# Nanobody mutations at the strand face of GldH

A lysine, long and positively charged, stands just ahead of two glycines on a strand of GldH, a gliding motility lipoprotein from Bacteroidota. This stretch, with nearby strands and loops, is the site considered here for a 113-residue nanobody. All structures and outcomes are computational predictions, and none comes from an assay.

Target sequence, possibly one domain of the protein: MRVAYSFILISFLLVSCEEEIGKLDLTQKKSGEISFDLEKHREVKIWTNIDVEYKEKPLFVFDFEFYKGKEFLLKGGTDPLVTTNNKDESVTTKDGITHWKFYGKLDGNFIPKTDGNYTFKVAFIKNNLPDLKINKAEVVFVK

Starting nanobody: QVQLQESGGGLVQPGGSLRLSCAASGTDSSLYAMGWYRQAPGKERELVASIFGRGRTSYAESVEGRFTISRDNVKNTLYLQMNSLKPEDTAMYYCRDYDHDSWGQGTQVTVSS

Predicted starting complex, target first:
Amino acid sequence: MRVAYSFILISFLLVSCEEEIGKLDLTQKKSGEISFDLEKHREVKIWTNIDVEYKEKPLFVFDFEFYKGKEFLLKGGTDPLVTTNNKDESVTTKDGITHWKFYGKLDGNFIPKTDGNYTFKVAFIKNNLPDLKINKAEVVFVK
Amino acid sequence: QVQLQESGGGLVQPGGSLRLSCAASGTDSSLYAMGWYRQAPGKERELVASIFGRGRTSYAESVEGRFTISRDNVKNTLYLQMNSLKPEDTAMYYCRDYDHDSWGQGTQVTVSS
């Protein structure tokens, strides 16, 4: 005699519609690049992680180049200090030094027109300021 | 390729105004991301204002409220309106097209009493 049955307790996980697919750490670098296999018509959103300390607010530019394989697709720039949907944001000021950190969505997106391998090159451009400290400057790719 | 030509610099008294122009030529392109830089004697070239594809603008704090970057897409011309000029604004001013990695040759702005 044996009644063998298995009850698998299936926990329904709430599946997020957004998935981080990669990140570039530009904290100590002037540029970087990253590649992904992407699907036709599946949007890629671009976020940034910023953690900075300053007396005078810096002026930043992330300058993007987009490729499929070796084919240049487009180039465009954005200000990583101007974002939407900011998360984990804090701004404090002590002794004239502002400490600002956040995770926010960059202006713009990318929608592949065909399946394939895509390369994103990013240059980090900034003015030079005394007392500017960049603790984190990252580009985060989300689909 | 894009060729950039600045103009509009000059000598002005403190508190005065100048309007810089940067004419773009050489290709059939809409300019998306551009900036103005300046270089004072003995200093490195520094970014002072940027304009992006959707018309969003960003400024260095030292010029915010006094300088305005703008673009005429019909004329393919970038502008920098500089008001309330100070001696520390004295510099050679350059425009840059980020999308083509192109620079102009510069125009001198001198603010002195």

Numbering runs sequentially along each chain and follows no antibody scheme. Each trial mutates the reference, meaning the best design up to that point, and is compared with it. The first reference is the starting nanobody, which has no reliable placement on the target.

## Trial 1: S29F

What does S29F, an aromatic ring in place of a small CDR1 serine, do?

Result: It is predicted to boost binding greatly, and it becomes part of the reference. The nanobody now has a defined placement, yet its Phe29 makes no consistent contact with the target. The effect may be indirect, perhaps through the shape of CDR1.

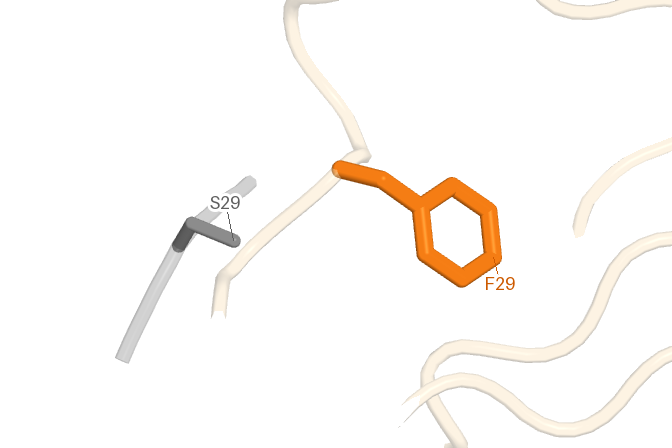
S29F, with the old binder laid onto the new pose, the old side chain gray and the new one orange; target residues, blue in these close-ups, are too distant to be drawn. Each close-up shows one of several predicted models, with close polar atoms joined by dashes; the text counts only contacts that most of the models share.

## Trial 2: S58L/Y98F/D99Y

How does the nanobody respond to S58L/Y98F/D99Y, spanning CDR2 and CDR3?

Result: The modelled interaction gets much weaker, and the variant cannot be placed reliably. In the reference, Ser58 hydrogen-bonds to the target's Asp79, Tyr98 rests against its Val61, Asp63 and Ile125, and Asp99 forms a salt bridge with its Lys75. Leucine cannot make that hydrogen bond, nor tyrosine that salt bridge, but no single mutation can be blamed.

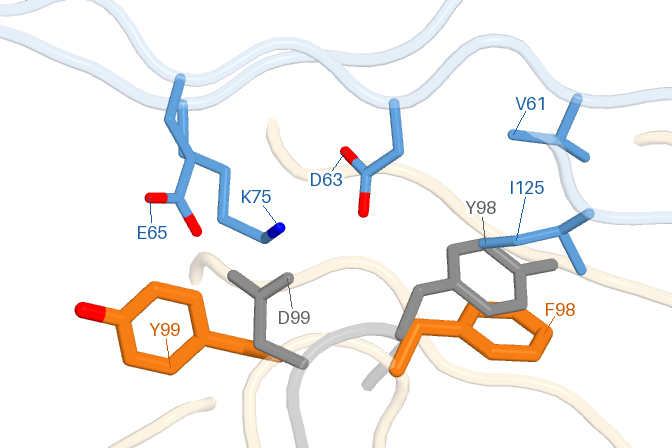
D99Y and Y98F with the target's Val61, Asp63, Glu65, Lys75 and Ile125.

## Trial 3: R56H

What follows when R56H shortens a CDR2 side chain?

Result: The variant is predicted to bind far more weakly. Arg56 only grazes the target's Val82 and Asp107, while histidine sits more firmly against Val82. Elsewhere, a backbone hydrogen bond from the binder's Ser62 to the target's Glu56 disappears. Arginine's reach or charge may matter more than its light contacts suggest.

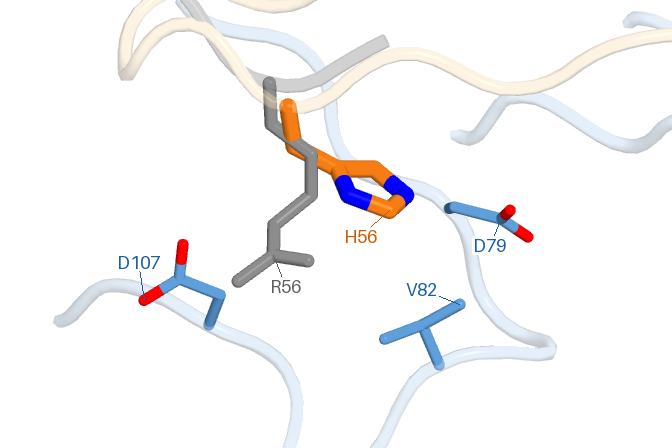
R56H with the target's Asp79, Val82 and Asp107.

## Trial 4: L31Q

How does L31Q, a polar side chain for a hydrophobic one in CDR1, fare?

Result: It is predicted to be advantageous and joins the reference. Leu31 brushes the target's Lys75, and glutamine brushes both Lys75 and Gly76. The binder's Arg56 also settles against the target's Val82. A polar group may suit this edge of the strand, though the contact changes are modest.

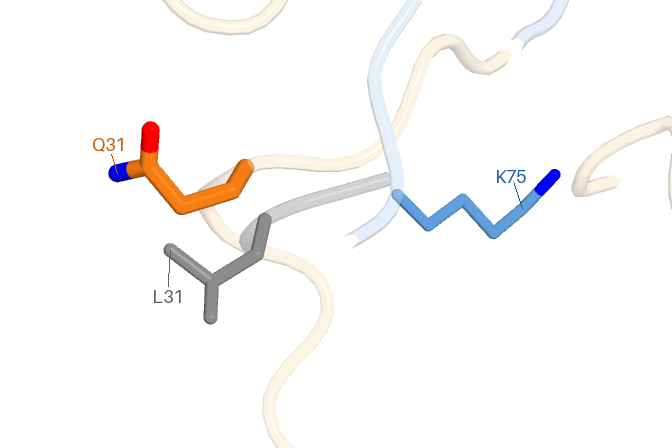
L31Q beside the target's Lys75.

## Trial 5: R54L/S58G

What is the effect of R54L/S58G, both in CDR2?

Result: The pair is predicted to diminish binding sharply, leaving no dependable pose. The reference has a salt bridge from Arg54 to the target's Asp107 and a hydrogen bond from Ser58 to its Asp79. Neither new residue can replace these. Both Ser58 variants lose the hydroxyl and fare poorly, but each carries other mutations too.

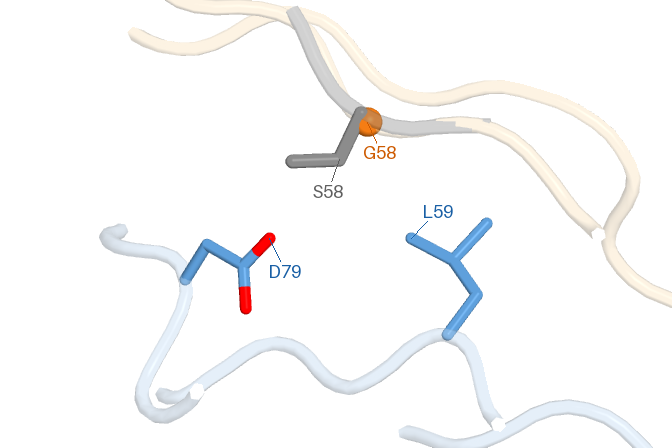
S58G with the target's Leu59 and Asp79.

## Trial 6: Y32N

What happens when Y32N trades a CDR1 ring for a short amide?

Result: The modelled interaction becomes much weaker. Tyr32 lies against the target's Lys75, which asparagine hardly reaches. An aromatic face can cover a lysine's hydrocarbon stem and interact favorably with its charge, so the lost cover is a plausible cause.

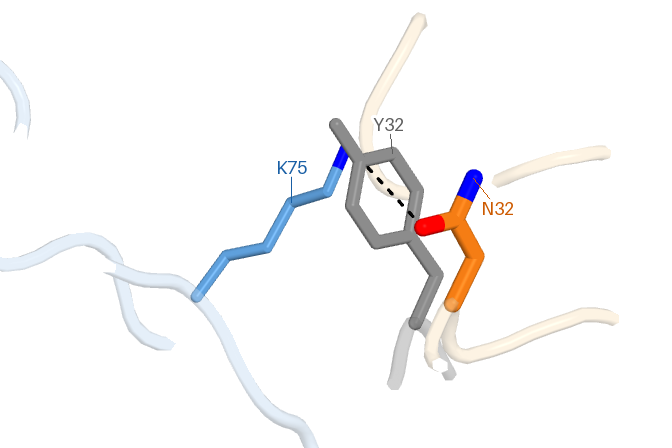
Y32N beside the target's Lys75.

## Trial 7: Y59S

Does Y59S, which keeps a hydroxyl but removes a CDR2 ring, change anything?

Result: It is predicted to be very damaging. The binder's Tyr59 and its serine replacement both make only glancing contact with the target's Leu59, so the contacts do not explain the loss.

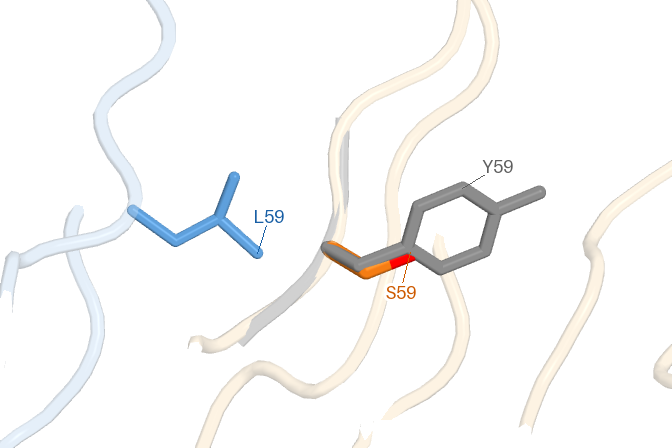
Y59S near the target's Leu59.

## Trial 8: F52Y/R56F

How does CDR2 take the aromatic substitutions F52Y/R56F?

Result: This variant is predicted to bind much more weakly, and its placement becomes uncertain. In the reference, Phe52 nestles against the target's Val61, Gly77, Thr78 and Asp79, and Arg56 against its Val82. An added hydroxyl might crowd the first spot, while the second loses a charge. Their effects cannot be separated here.

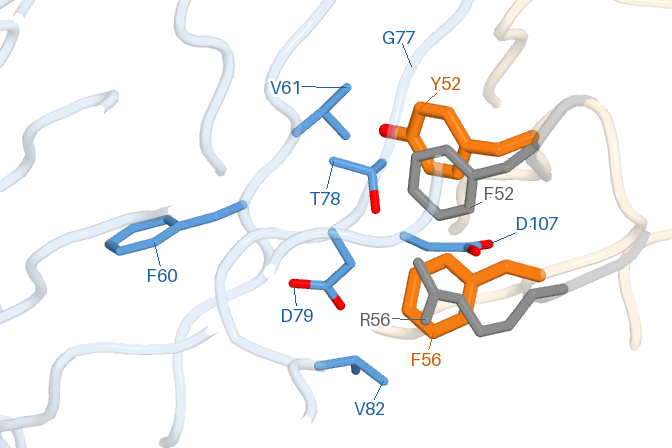
F52Y/R56F laid onto the earlier design's pose, with the target's Phe60, Val61, Gly77, Thr78, Asp79, Val82 and Asp107.

## Trial 9: F52W/R54K/D99R

What comes of combining F52W/R54K/D99R across CDR2 and CDR3?

Result: The set is predicted to diminish binding greatly, and no convincing pose emerges. Tryptophan may be too large for the place Phe52 fills. Lysine keeps the charge that Arg54 offers the target's Asp107, but arginine at binder position 99 would put a positive charge where aspartate paired with the target's Lys75. Any of these could contribute.

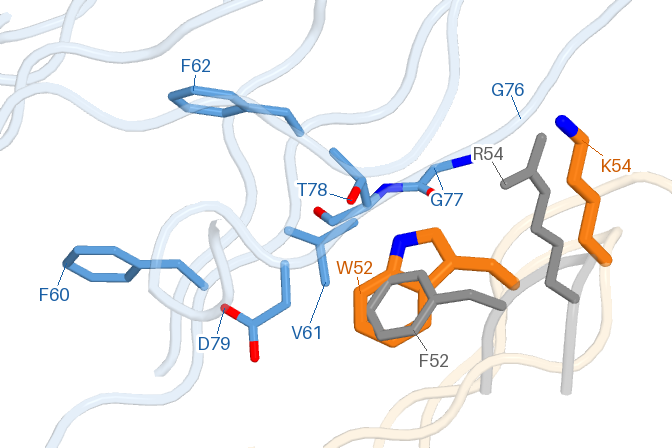
F52W and R54K with the target's Phe60, Val61, Phe62, Gly76, Gly77, Thr78 and Asp79.

## Trial 10: Q31Y/Y32L/Y59S

Where does Q31Y/Y32L/Y59S, in CDR1 and CDR2, leave the design?

Result: The modelled interaction gets far weaker. Tyr31 loses glutamine's light touch on the target's Lys75 and Gly76, and Leu32 only skims Lys75, much as asparagine did. Ser59 still grazes the target's Leu59. Since Y59S alone is predicted to be very damaging, the cost of the CDR1 mutations is unclear.

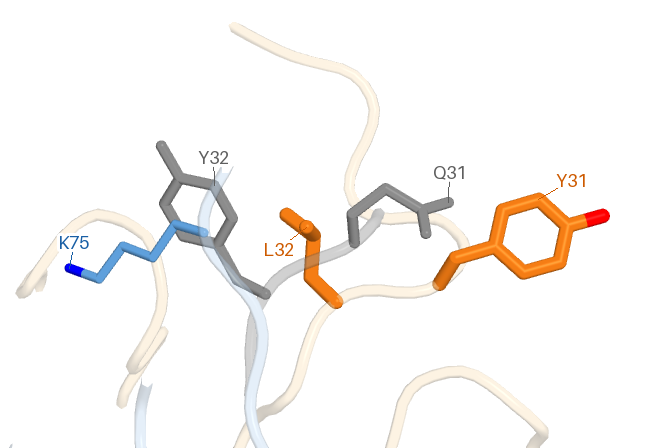
Y32L and Q31Y beside the target's Lys75.

## Trial 11: Y98P

What does Y98P, a proline in CDR3, do?

Result: It is predicted to be severely damaging. Tyr98 spans the target's Val61, Asp63 and Ile125, whereas proline keeps only Ile125. A broad ring seems to be needed across these strands, and proline may also distort the loop backbone.

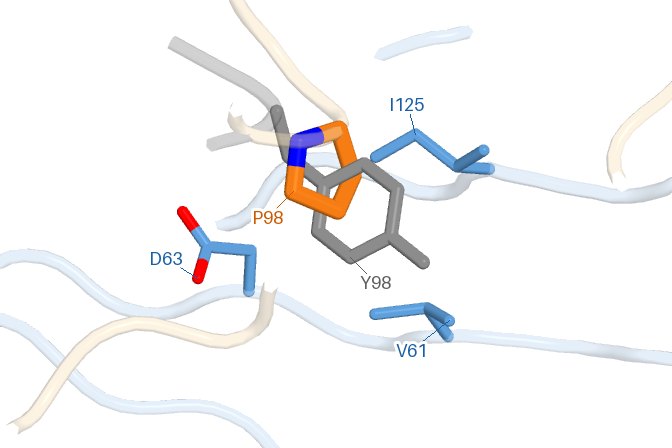
Y98P with the target's Val61, Asp63 and Ile125.

## Trial 12: R56Y

How does R56Y in CDR2 compare with the reference?

Result: It is predicted to bind far more weakly. Arginine lay against the target's Val82, but in a shifted pose tyrosine meets its Val61, Asp63 and Gly77 and hydrogen-bonds to Asp63. The binder's Tyr32, Leu47 and Tyr98 lose contact with the target's Lys75, Asn127 and Val61, respectively. The new contacts apparently cannot pay for those lost.

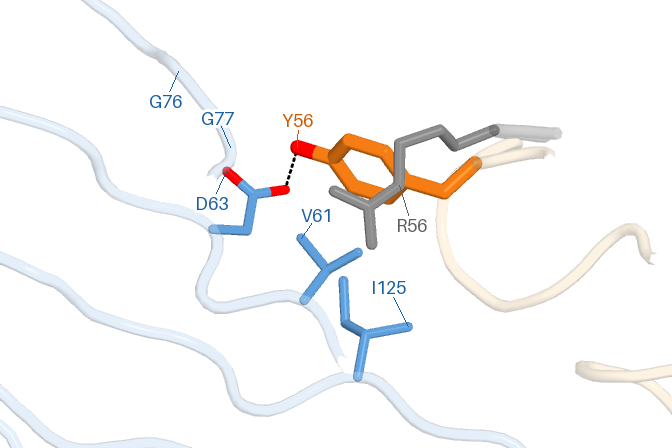
R56Y, with the old binder laid onto the new pose, among the target's Val61, Asp63, Gly76, Gly77 and Ile125.

## Trial 13: R54S/Y98F

What happens with R54S/Y98F, one mutation in CDR2 and one in CDR3?

Result: The pair is predicted to boost binding, and both enter the reference. Ser54 gives up arginine's salt bridge and only brushes the target's Asp107. Phe98 keeps tyrosine's contacts with the target's Val61, Asp63 and Ile125. The bridge and the hydroxyl thus appear dispensable here, though the contacts do not show which mutation brings the gain.

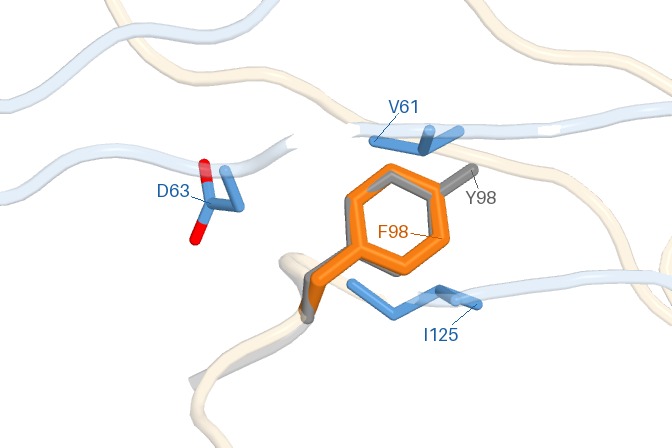
Y98F with the target's Val61, Asp63 and Ile125.

## Trial 14: D99F

What is the effect of D99F, replacing a CDR3 acid with a ring?

Result: The modelled interaction weakens greatly. Asp99 has mixed surroundings, bridging to the target's Lys75 while lying near the like charges of its Asp63 and Glu65. Phenylalanine presses against Glu65 and Lys75, removing both the repulsion and the bridge. A bulky hydrophobic group may fit poorly among these charges.

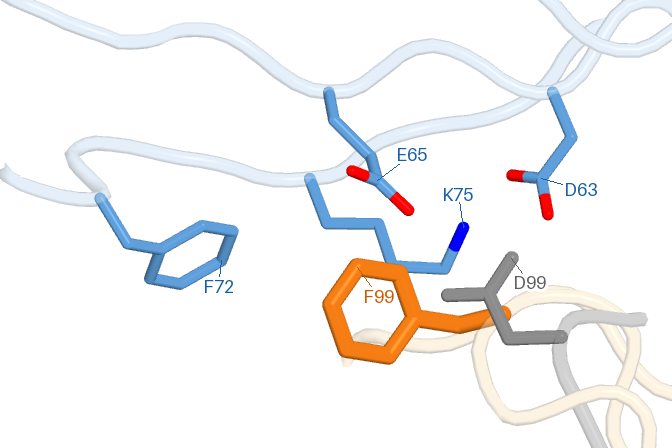
D99F with the target's Asp63, Glu65, Phe72 and Lys75.

## Trial 15: Y59L

How does Y59L, an aliphatic replacement in CDR2, fare?

Result: It is predicted to diminish binding steeply. Like tyrosine and serine, leucine makes only slight contact with the target's Leu59. Again the interface offers no explanation.

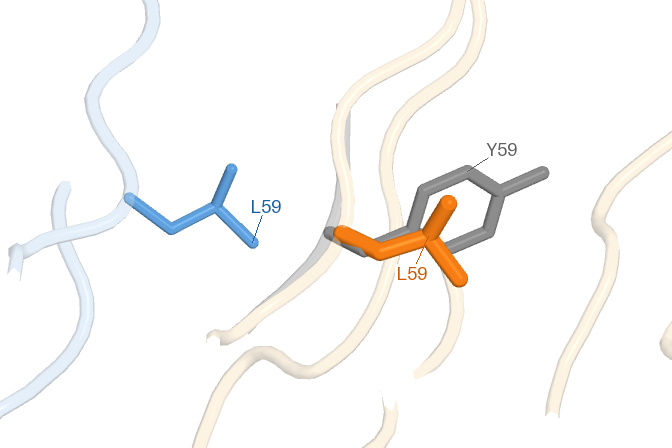
Y59L near the target's Leu59.

## Trial 16: F52L

What follows from F52L, which keeps this CDR2 position hydrophobic?

Result: The variant is predicted to bind much more weakly and has no trustworthy placement. Phe52 covers the target's Val61, Gly77, Thr78 and Asp79. Glycine leaves the strand's backbone exposed, and a flat ring probably lies on it better than a branched side chain can.

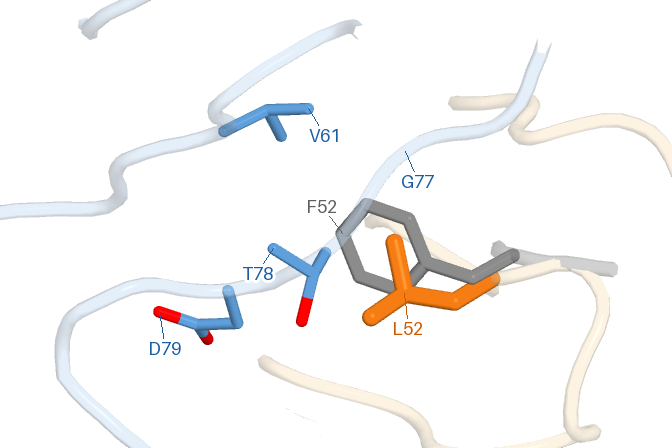
F52L with the target's Val61, Gly77, Thr78 and Asp79.

## Trial 17: Q31T/Y59L/D99G

What does Q31T/Y59L/D99G do across all three CDRs?

Result: The modelled interaction gets stronger, and all three mutations are kept. Where glutamine only brushed the strand, Thr31 rests on the target's Leu74 and hydrogen-bonds to its Lys75 backbone. The binder's Leu59 still grazes the target's Leu59. Gly99 loses aspartate's salt bridge and its repulsions, lightly touching the target's Asp63, Ala123 and Ile125.

Elsewhere, the binder's Asp97 takes up the salt bridge to Lys75, Phe98 gains a backbone hydrogen bond to that lysine, and Ala33 meets the target's Gly77. Glycine may make room for this closer fit, but no mutation can take sole credit. Y59L, predicted to be very damaging alone, is tolerated in this company.

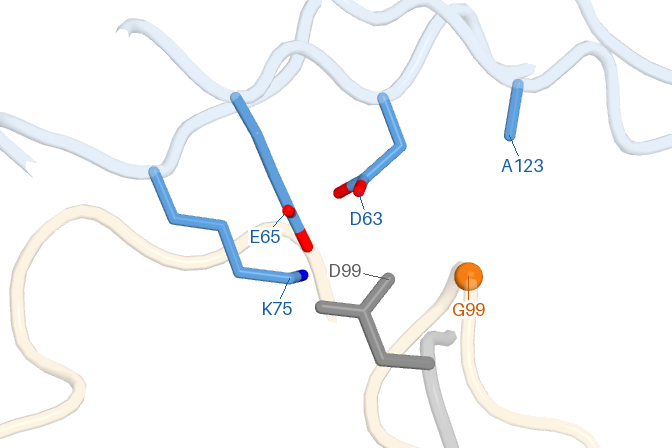
D99G with the target's Asp63, Glu65, Lys75 and Ala123.

## The overall best design

The best design carries S29F/L31T/R54S/Y59L/Y98F/D99G. It is predicted to bind far more tightly than the starting nanobody, and its interface is modelled with confidence.

Final nanobody: QVQLQESGGGLVQPGGSLRLSCAASGTDFSTYAMGWYRQAPGKERELVASIFGSGRTSLAESVEGRFTISRDNVKNTLYLQMNSLKPEDTAMYYCRDFGHDSWGQGTQVTVSS

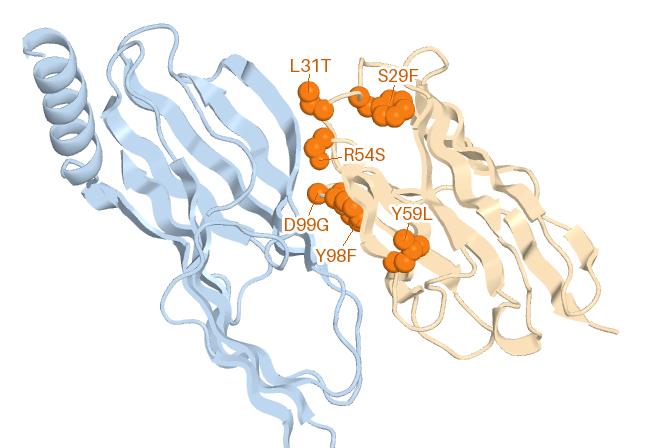
The whole final complex, target pale blue and binder pale orange, with side chains that differ from the start as orange spheres.

## What does GldH want from a binder?

The predictions favor surrounding the target's Lys75 with an aromatic ring at binder position 32, an acid at 97, and hydrogen bonds from Thr31 and the Phe98 backbone. Small Ala33 fits against the target's Gly77. Phenylalanine at 52 covers the target's Val61 and Gly77 to Asp79, and a ring at 98 spans its Val61, Asp63 and Ile125.

Around this core, they favor keeping the binder's Arg56 against the target's Val82 and the Ser58 hydroxyl by its Asp79, though serine is never tested alone. Framework residues Leu47 and Ala60 cover the target's Leu59, with Leu47 also reaching Asn127. Phe29 is favored despite making no lasting contact.

The predictions argue against removing the rings at binder positions 32, 52 and 98, placing a ring at 56 or bulk at 99, and changing Tyr59 by itself. A salt bridge to the target's Asp107 appears optional, and the one to Lys75 can come from Asp97 when position 99 is glycine.